The target is a nucleoside phosphorylase domain-containing protein from the Parcubacteria group.

Target sequence: MKLNKKKAFEVFFGTFELPEGIIIITPISKIYKEIQSQHHFIEKSKGWWQRTKTHINSTPVTILKIPQGDCIKDCLKTFDYKKIRKVIFLGFCGALNQNIKIGEIVIPQTAIFRNLRVASRIRFKRKYRIKTVSSIILGSIFFKKLLRNKINLLDMETYFLYSWGKKHKVKVISILIVTDQPISLPFFLCKEKEVKLINNSISRLANKVSQYL

Starting binder: MIKKIIKKLKKEYKREKRSFKITLDLVKDVSGGNKYAINKNKEYYEERLDYIENLIELLEEML

Here is the predicted structure of the unmutated complex.
């Protein structure tokens, strides 16, 4: 059986109604739940993954919860890009520079995957560069090379969003909470203090998301 | 063509499952049993393994 976009979206999200206008994508359950708790929702549906339609400051928004990593590629393939005004990714990242602190909210301008580079069509004040990687565990030599190449951030999704946005001429933005500093405070050394900072930033991001619509 | 894709996905599933075991043991060791670190590692791999398994099941239904 050949899957079309509506059928694939139904498998993923439990509805044939493709998203339009402004779409929020997050792989983080706590972010997904926090947005729902702060904003009145219209309806929900569920397939392999979760979907909520809501209003944020009177603007209709579709919110999609997906797995971490390159699954975002398959999610984006189901979209009718001509009906989409903006895709906002909300997620986590590591910060390679110590001056970018845990709990800080950052927006990368440029995403890099292997040797490929892509920028958001939206111009941001800070020109952060993010390396999108395929593994949660990476070696220290890799981090040193990234710093020499002036890469500030690490994640698992942003490149795929920015690449899709460039291809289809859709506005895309990745808004990330710093959860670790891979060189100085890797995720496996984070304690209750860092978790509290991250949780406070999740609440703050869910509140501030209206600023990016 | 579908059978070839299924075969590749099954290989990917085995590789990811092995990676999960290895990384979970490593995280437990280097973190001293830190619950946050362990849960972060589990959440990533469990969601990924579930997705691969769902893809395999969907494709097998097409045979």
């Amino acid at each position: 059986m050949k899957l079309n976009k509506k059928k694939a979206f139904e498998v993923f999200f439990g509805t044939f109604e493709l998203p339009e206008g402004i779409i929020i994508i997050t792989p983080i359950s706590k972010i997904y739940k926090e947005i729902q708790s702060q904003h009145h929702f219209i309806e929900k549906s569920k397939g392999w993954w979760q979907r909520t339609k809501t209003h944020i400051n009177s603007t209709p928004v579709t919110i999609l919860k997906i797995p971490q990593g390159d699954c975002i590629k398959d999610c984006l393939k189901t979209f009718d890009y001509k009906k989409i005004r903006k895709v906002i990714f909300l997620g986590f990242c590591g910060a390679l520079n110590q001056n970018i602190k845990i709990g800080e909210i950052v927006i990368p301008q440029t995403a890099i995957f292997r040797n490929l580079r892509v920028a958001s069509r939206i111009r941001f004040k800070r020109k952060y560069r993010i390396k999108t990687v395929s593994s949660i565990i990476l070696g220290s030599i890799f981090f040193k090379k990234l710093l020499r190449n002036k890469i500030n951030l690490l994640d698992m999704e942003t490149y795929f969003l920015y690449s899709w946005g460039k291809k289809h001429k859709v506005k895309v933005i990745s808004i990330l909470i710093v959860t670790d500093q891979p060189i100085s405070l890797p995720f496996f050394l984070c304690k209750e203090k860092e978790v509290k900072l991250i949780n406070n930033s999740i609440s703050r991001l869910a509140n501030k998301v209206s600023q990016y619509l | 063509m579908i059978k070839k894709i299924i075969k590749k996905l099954k290989k990917e599933y085995k590789r990811e499952k092995r990676s999960f075991k290895i990384t979970l043991d490593l995280v437990k060791d280097v973190s001293g049993g830190n619950k946050y670190a362990i849960n972060k590692n589990k959440e990533y791999y469990e969601e990924r393994l579930d997705y691969i398994e769902n893809l395999i099941e969907l494709l097998e239904e097409m045979l």

All structures and binding changes here are computed from predicted interfaces, not measured.

The first step applies p.Arg48Glu and p.Tyr51Lys to the binder's second helix, and computed binding goes down sharply. Arg48 originally forms a salt bridge with target Asp70, while Tyr51 rests against target Phe12, Trp48, Trp49 and Cys71 and hydrogen-bonds to Asp74. The variant cannot be placed reliably, but glutamate plausibly repels Asp70, and lysine offers the aromatic patch no ring. The parent sequence stays.

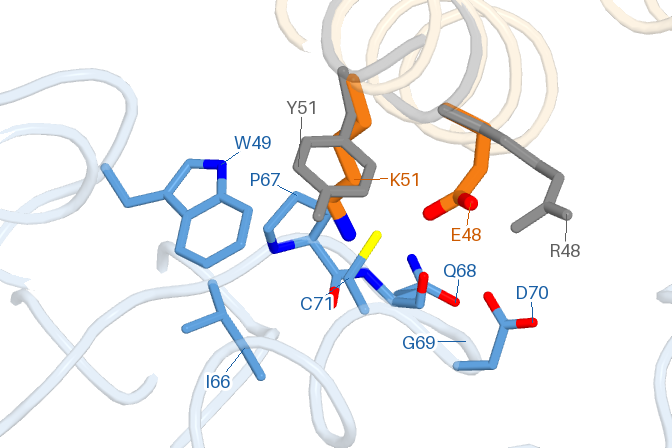
Binder p.Arg48Glu and p.Tyr51Lys, overlaid on the earlier pose near target Trp49, Asp70 and Cys71, with old side chains gray, new ones orange and target residues blue. The close-ups each come from a single predicted structure, whose polar contacts are dashed; only those that persist from model to model count as bonds in the text.

With p.Tyr36Asp, p.Glu43Asn and p.Met62Ala, the binder is predicted to bind much more weakly. Its position becomes uncertain. In the parent sequence, Tyr36 covers target Cys190 and Val195, Glu43 grazes target Ser29 and Gln68, and Met62 meets target Met1. Putting a charge against nonpolar Val195 may be costly. None is kept.

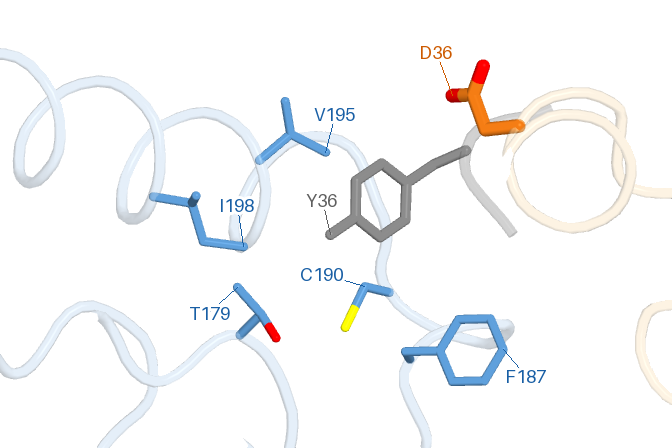
Binder p.Tyr36Asp near target Phe187, Cys190 and Val195.

Predicted affinity is lower for p.Tyr36Val, p.Ala37Tyr and p.Tyr44His, which are dropped. The binder shifts: Val36 meets target Phe92 and Ile198, bulky Tyr37 trades target Phe188 for Asp180, and His44 loses target Ile136. Binder Thr23 also leaves target Ile137, so poorer coverage of these isoleucines may contribute.

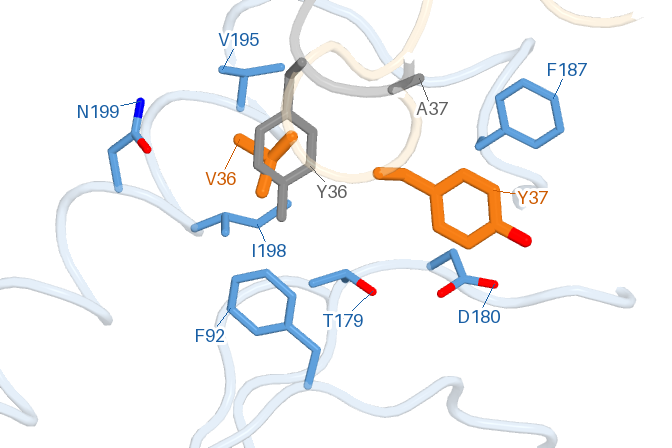
Binder p.Tyr36Val and p.Ala37Tyr near target Phe92, Asp180, Phe187 and Ile198, with the old binder overlaid on the new pose.

The pair p.Asn34Val and p.Glu43Gln is predicted to be harmful. Valine in the binder's loop cannot make asparagine's hydrogen bond to the backbone of target Cys190, and binder Ser31 leaves target Phe188. A new hydrogen bond from Gln43 to target Ser29 apparently does not compensate, and the parent sequence stands.

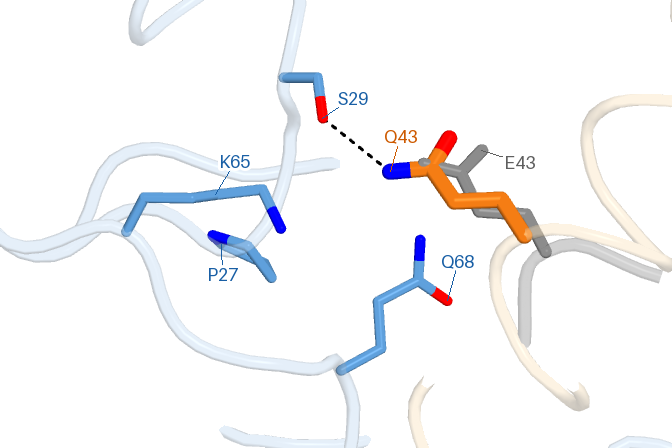
Binder p.Glu43Gln near target Ser29 and Gln68.

With p.Asn34Arg and p.Lys40Phe, the binder is predicted to bind more tightly. Arg34 also gives up the bond to target Cys190 and only skims that loop. Phe40 replaces lysine's hydrogen bond to target Thr179 and salt bridge with Asp180 by nonpolar contact, lying against Thr179 and Phe187. A ring may suit this spot better than a partly buried charge. This becomes the parent sequence.

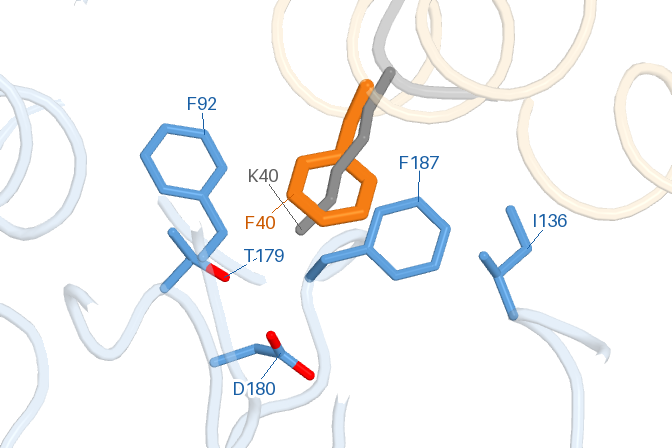
Binder p.Lys40Phe near target Thr179, Asp180 and Phe187.

Combining p.Val30Thr, p.Ala37Asn and p.Tyr51Phe makes predicted affinity far lower. No dependable placement emerges. Val30, in the binder's first helix, and Ala37 both sit against target Phe188, where polar replacements may fit poorly, while Phe51 lacks the hydroxyl that bonds to target Asp74. All are discarded.

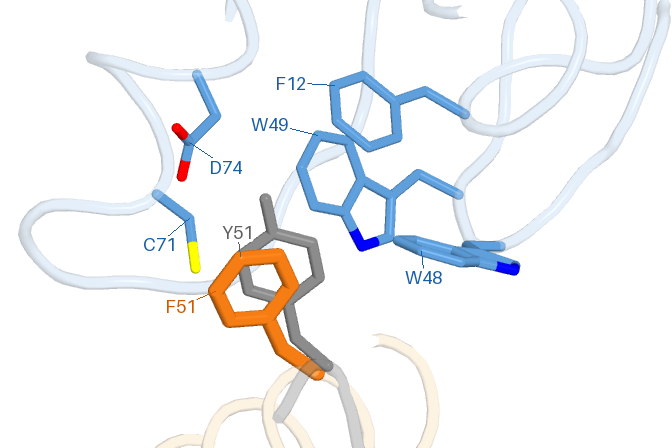
Binder p.Tyr51Phe near target Phe12, Trp48, Trp49 and Asp74.

Next come p.Val27Pro and p.Arg34Lys, and computed binding goes down steeply. Pro27 loses valine's contact with target Phe187, while Lys34, like arginine, only brushes the target. The binder shifts, pulling its first helix off target Ile137 and Phe188, perhaps because proline distorts that helix. The parent sequence is retained.

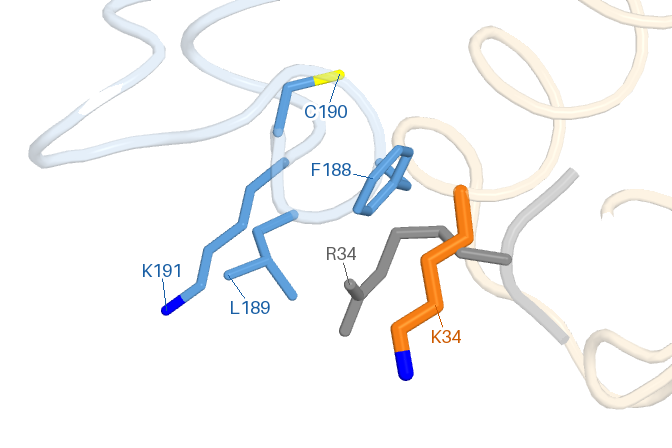
Binder p.Arg34Lys near target Phe188, Cys190 and Lys191.

Together, p.Leu26Met, p.Glu47Gln and p.Arg48Lys are predicted to be very harmful. Met26 just reaches target Ile137, and Gln47 turns a salt bridge with target Lys65 into a hydrogen bond. Arg48 in the parent sequence lies along target Gln68 and bonds to its backbone, whereas Lys48 finds no lasting partner. Positive charge alone may not replace arginine's reach and broad bonding group. The set is dropped.

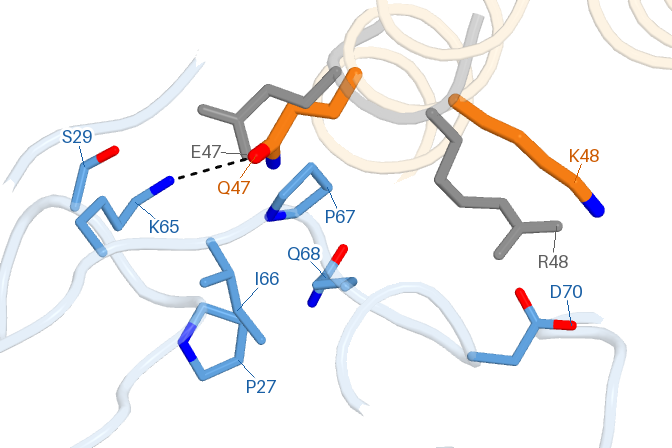
Binder p.Glu47Gln and p.Arg48Lys near target Lys65, Gln68 and Asp70.

For p.Tyr36Trp with p.Glu47Pro, predicted affinity is higher. Trp36 keeps target Val195 and exchanges Cys190 for Phe92 and Ile198, so its larger ring probably fills this hydrophobic pocket better. Pro47 stays against target Pro67 without the salt bridge to Lys65, suggesting that the bridge is dispensable. Both mutations enter the parent sequence.

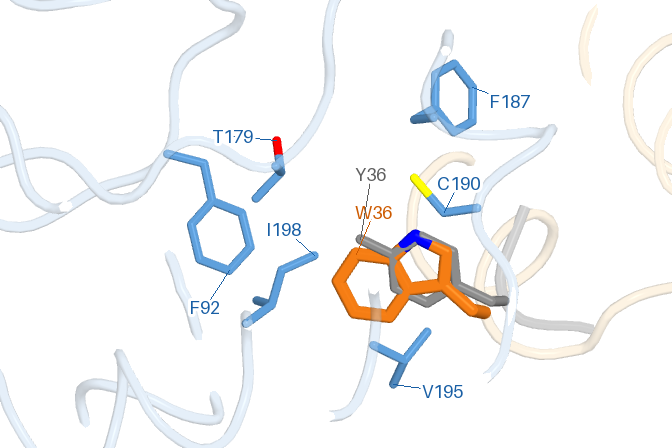
Binder p.Tyr36Trp near target Phe92, Val195 and Ile198.

Computed binding goes up with p.Phe20Tyr, p.Leu26Phe and p.Asn41Val. Position 20 stays clear of the target. Phe26 reaches target Ile137 and Phe188, which leucine does not, and Val41 settles against target Ile136 and Phe187, which asparagine only grazes. Fuller coverage of this nonpolar surface is a likely explanation, and binder Arg48 also regains its salt bridge with target Asp70. All three are carried forward.

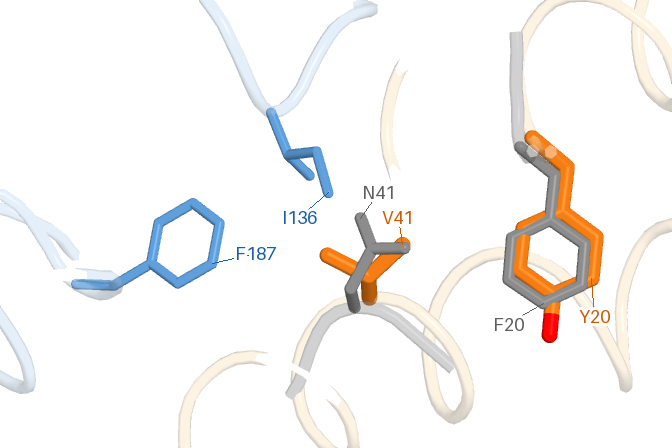
Binder p.Asn41Val and p.Phe20Tyr, with target Ile136 and Phe187.

A variant carrying p.Val30Leu, p.Glu43Val and p.Asn54Pro is predicted to bind far more weakly. Leu30 and Pro54 keep their target partners, Phe188 and Trp48. Val43, however, cannot make the hydrogen bonds that Glu43 now forms with target Ser29, and binder Phe26 and Arg48 lose target Phe188 and Gln68, respectively. Proline may also strain the helix here. The parent sequence stays.

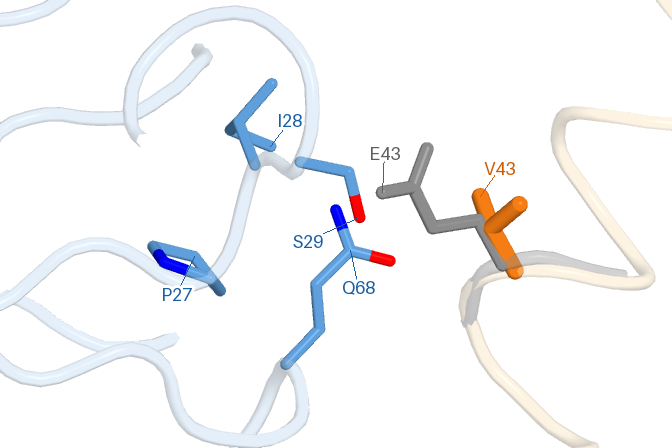
Binder p.Glu43Val near target Ser29 and Gln68.

Introducing p.Tyr44Trp and p.Tyr51Trp gives lower predicted affinity. Trp44 retains target Gln68, Ile136 and Met156 but loses tyrosine's hydrogen bond to the Ser134 backbone. Trp51 gives up target Phe12 and the bond to Asp74. Larger rings seem a poor exchange for these hydroxyls, and neither is kept.

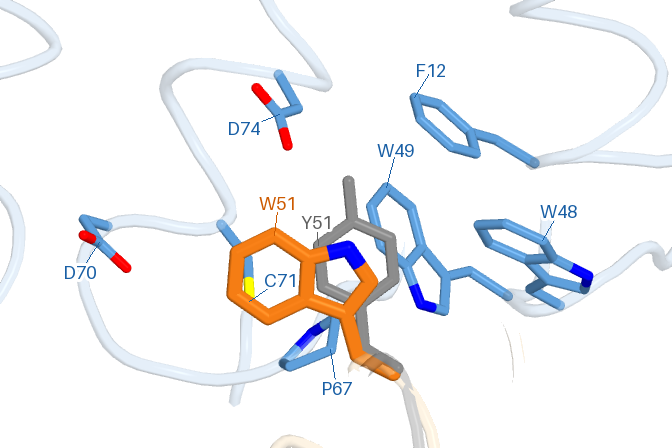
Binder p.Tyr51Trp near target Phe12, Trp48, Trp49 and Asp74.

The mutations p.Val30Ala and p.Asn39Asp are predicted to be harmless, though no real improvement. Alanine still touches target Phe188, and binder position 39 has no stable partner before or after. The parent sequence is unchanged.

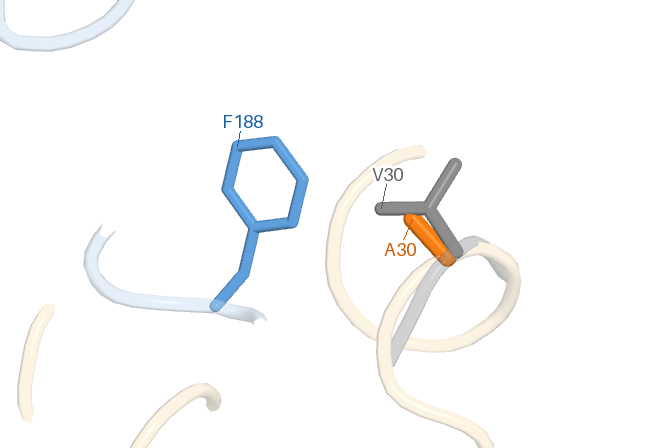
Binder p.Val30Ala beside target Phe188.

Pairing p.Glu12Gln with p.Val30Ala leaves computed binding about level. Position 12, in the binder's first helix, lies outside the interface, and Ala30 again meets target Phe188, so a methyl group appears sufficient there. Neither is adopted.

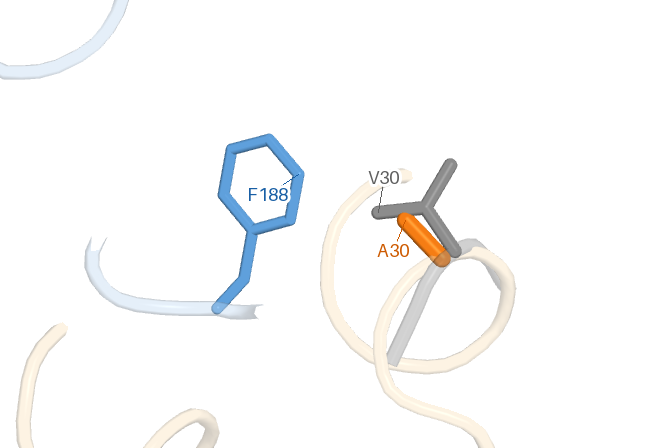
Target Phe188 with binder p.Val30Ala.

With p.Val30Ile and p.Arg34Tyr, predicted affinity is about the same. Ile30 keeps target Phe188. Tyr34 removes a positive charge close to target Lys191, spreads over Cys190, Lys191, Glu192 and Val195, and bonds to the Glu192 backbone. Binder Ser31 and Trp36 lose target Phe188 and Thr179, respectively, but the contacts do not clearly explain the lack of gain. The parent sequence stands.

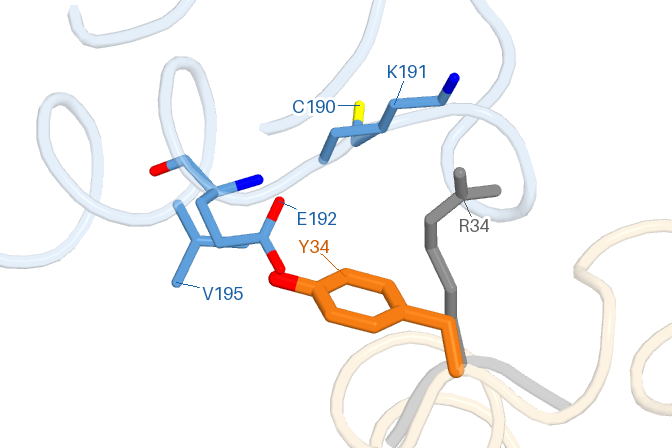
Binder p.Arg34Tyr near target Cys190, Lys191, Glu192 and Val195.

Computed binding goes down with p.Arg34Lys, p.Phe40Ile and p.Tyr51Thr. Lys34 makes only glancing contact, while Ile40 keeps target Phe187 and adds Phe92. Thr51 hydrogen-bonds to target Trp49 but loses Phe12, Cys71 and Asp74, probably being too short to span the site. All are set aside.

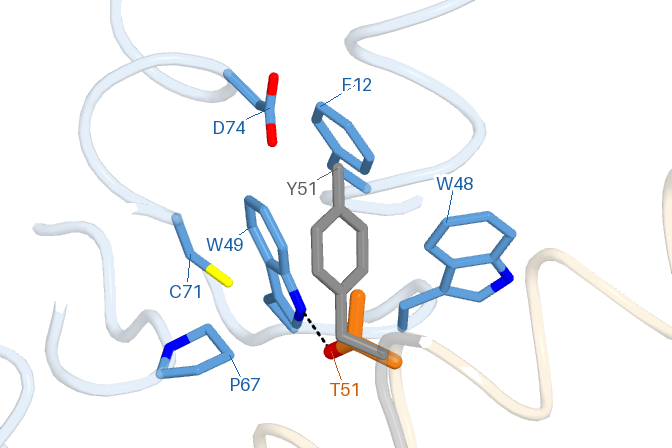
Binder p.Tyr51Thr near target Phe12, Trp49, Cys71 and Asp74.

The binder with p.Trp36Gln and p.Glu43Ile is predicted to bind more weakly. Trp36 contacts target Phe92, Thr179, Val195 and Ile198 and bonds to the Phe187 backbone, whereas glutamine retains only Val195. Ile43 forfeits the hydrogen bonds to target Ser29. Either loss could be responsible, and the parent sequence is retained.

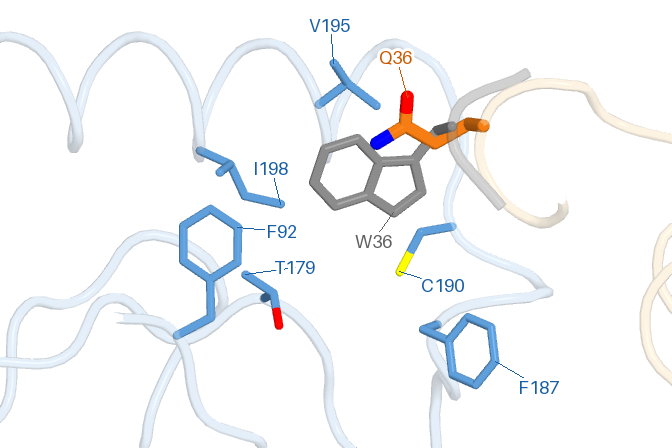
Binder p.Trp36Gln near target Phe92, Phe187, Val195 and Ile198.

Predicted affinity is much lower with p.Phe40Val and p.Asn54Phe, and both are dropped. The smaller Val40 still meets target Phe187. Phe54 touches target Val11 and Trp48, but binder Tyr51, Leu55 and Leu58 all lose Trp48, suggesting that the new ring crowds them out.

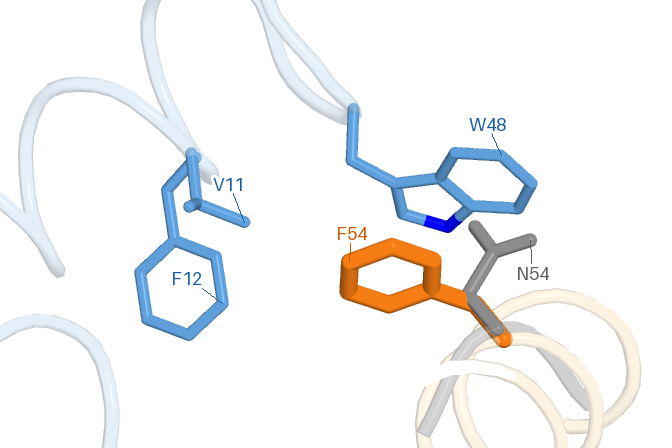
Binder p.Asn54Phe near target Val11, Phe12 and Trp48.

The best design overall comes from the tenth step and is predicted to bind far more tightly than the starting binder. It carries p.Phe20Tyr, p.Leu26Phe, p.Asn34Arg, p.Tyr36Trp, p.Lys40Phe, p.Asn41Val and p.Glu47Pro.

Final binder: MIKKIIKKLKKEYKREKRSYKITLDFVKDVSGGRKWAINFVKEYYEPRLDYIENLIELLEEML

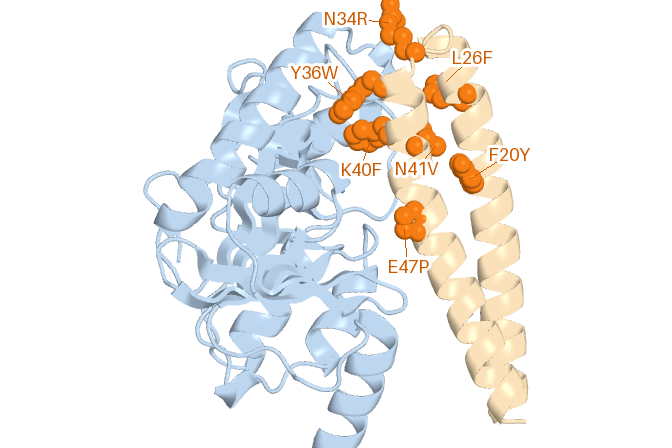
The final complex, with the target pale blue, the binder pale orange and side chains that differ from the start as orange spheres.

Since every step combines mutations, preferences at single positions are inferences. The predictions favor broad nonpolar coverage of target Ile136, Ile137, Phe187 and Phe188, supplied by binder Phe26, Val27, Phe40 and Val41, with a small Ala37 beside them. They also favor a large aromatic, Trp36, in the pocket formed by target Phe92, Val195 and Ile198. Binder position 30 accepts alanine, valine or isoleucine, and position 34 accepts arginine or tyrosine.

Along the second helix, the predictions favor keeping specific polar partners: binder Glu43 for target Ser29, Tyr44 for the Ser134 backbone, Arg48 for Gln68 and Asp70, and Tyr51 for Asp74 and the neighboring aromatic patch. Target Trp48 should stay covered by binder Tyr51, Asn54, Leu55 and Leu58. They argue against replacing Tyr51 or Arg48, putting small or polar residues at 36, adding bulk at 37 or 54, and placing proline at 27 or 54, although it is tolerated at 47.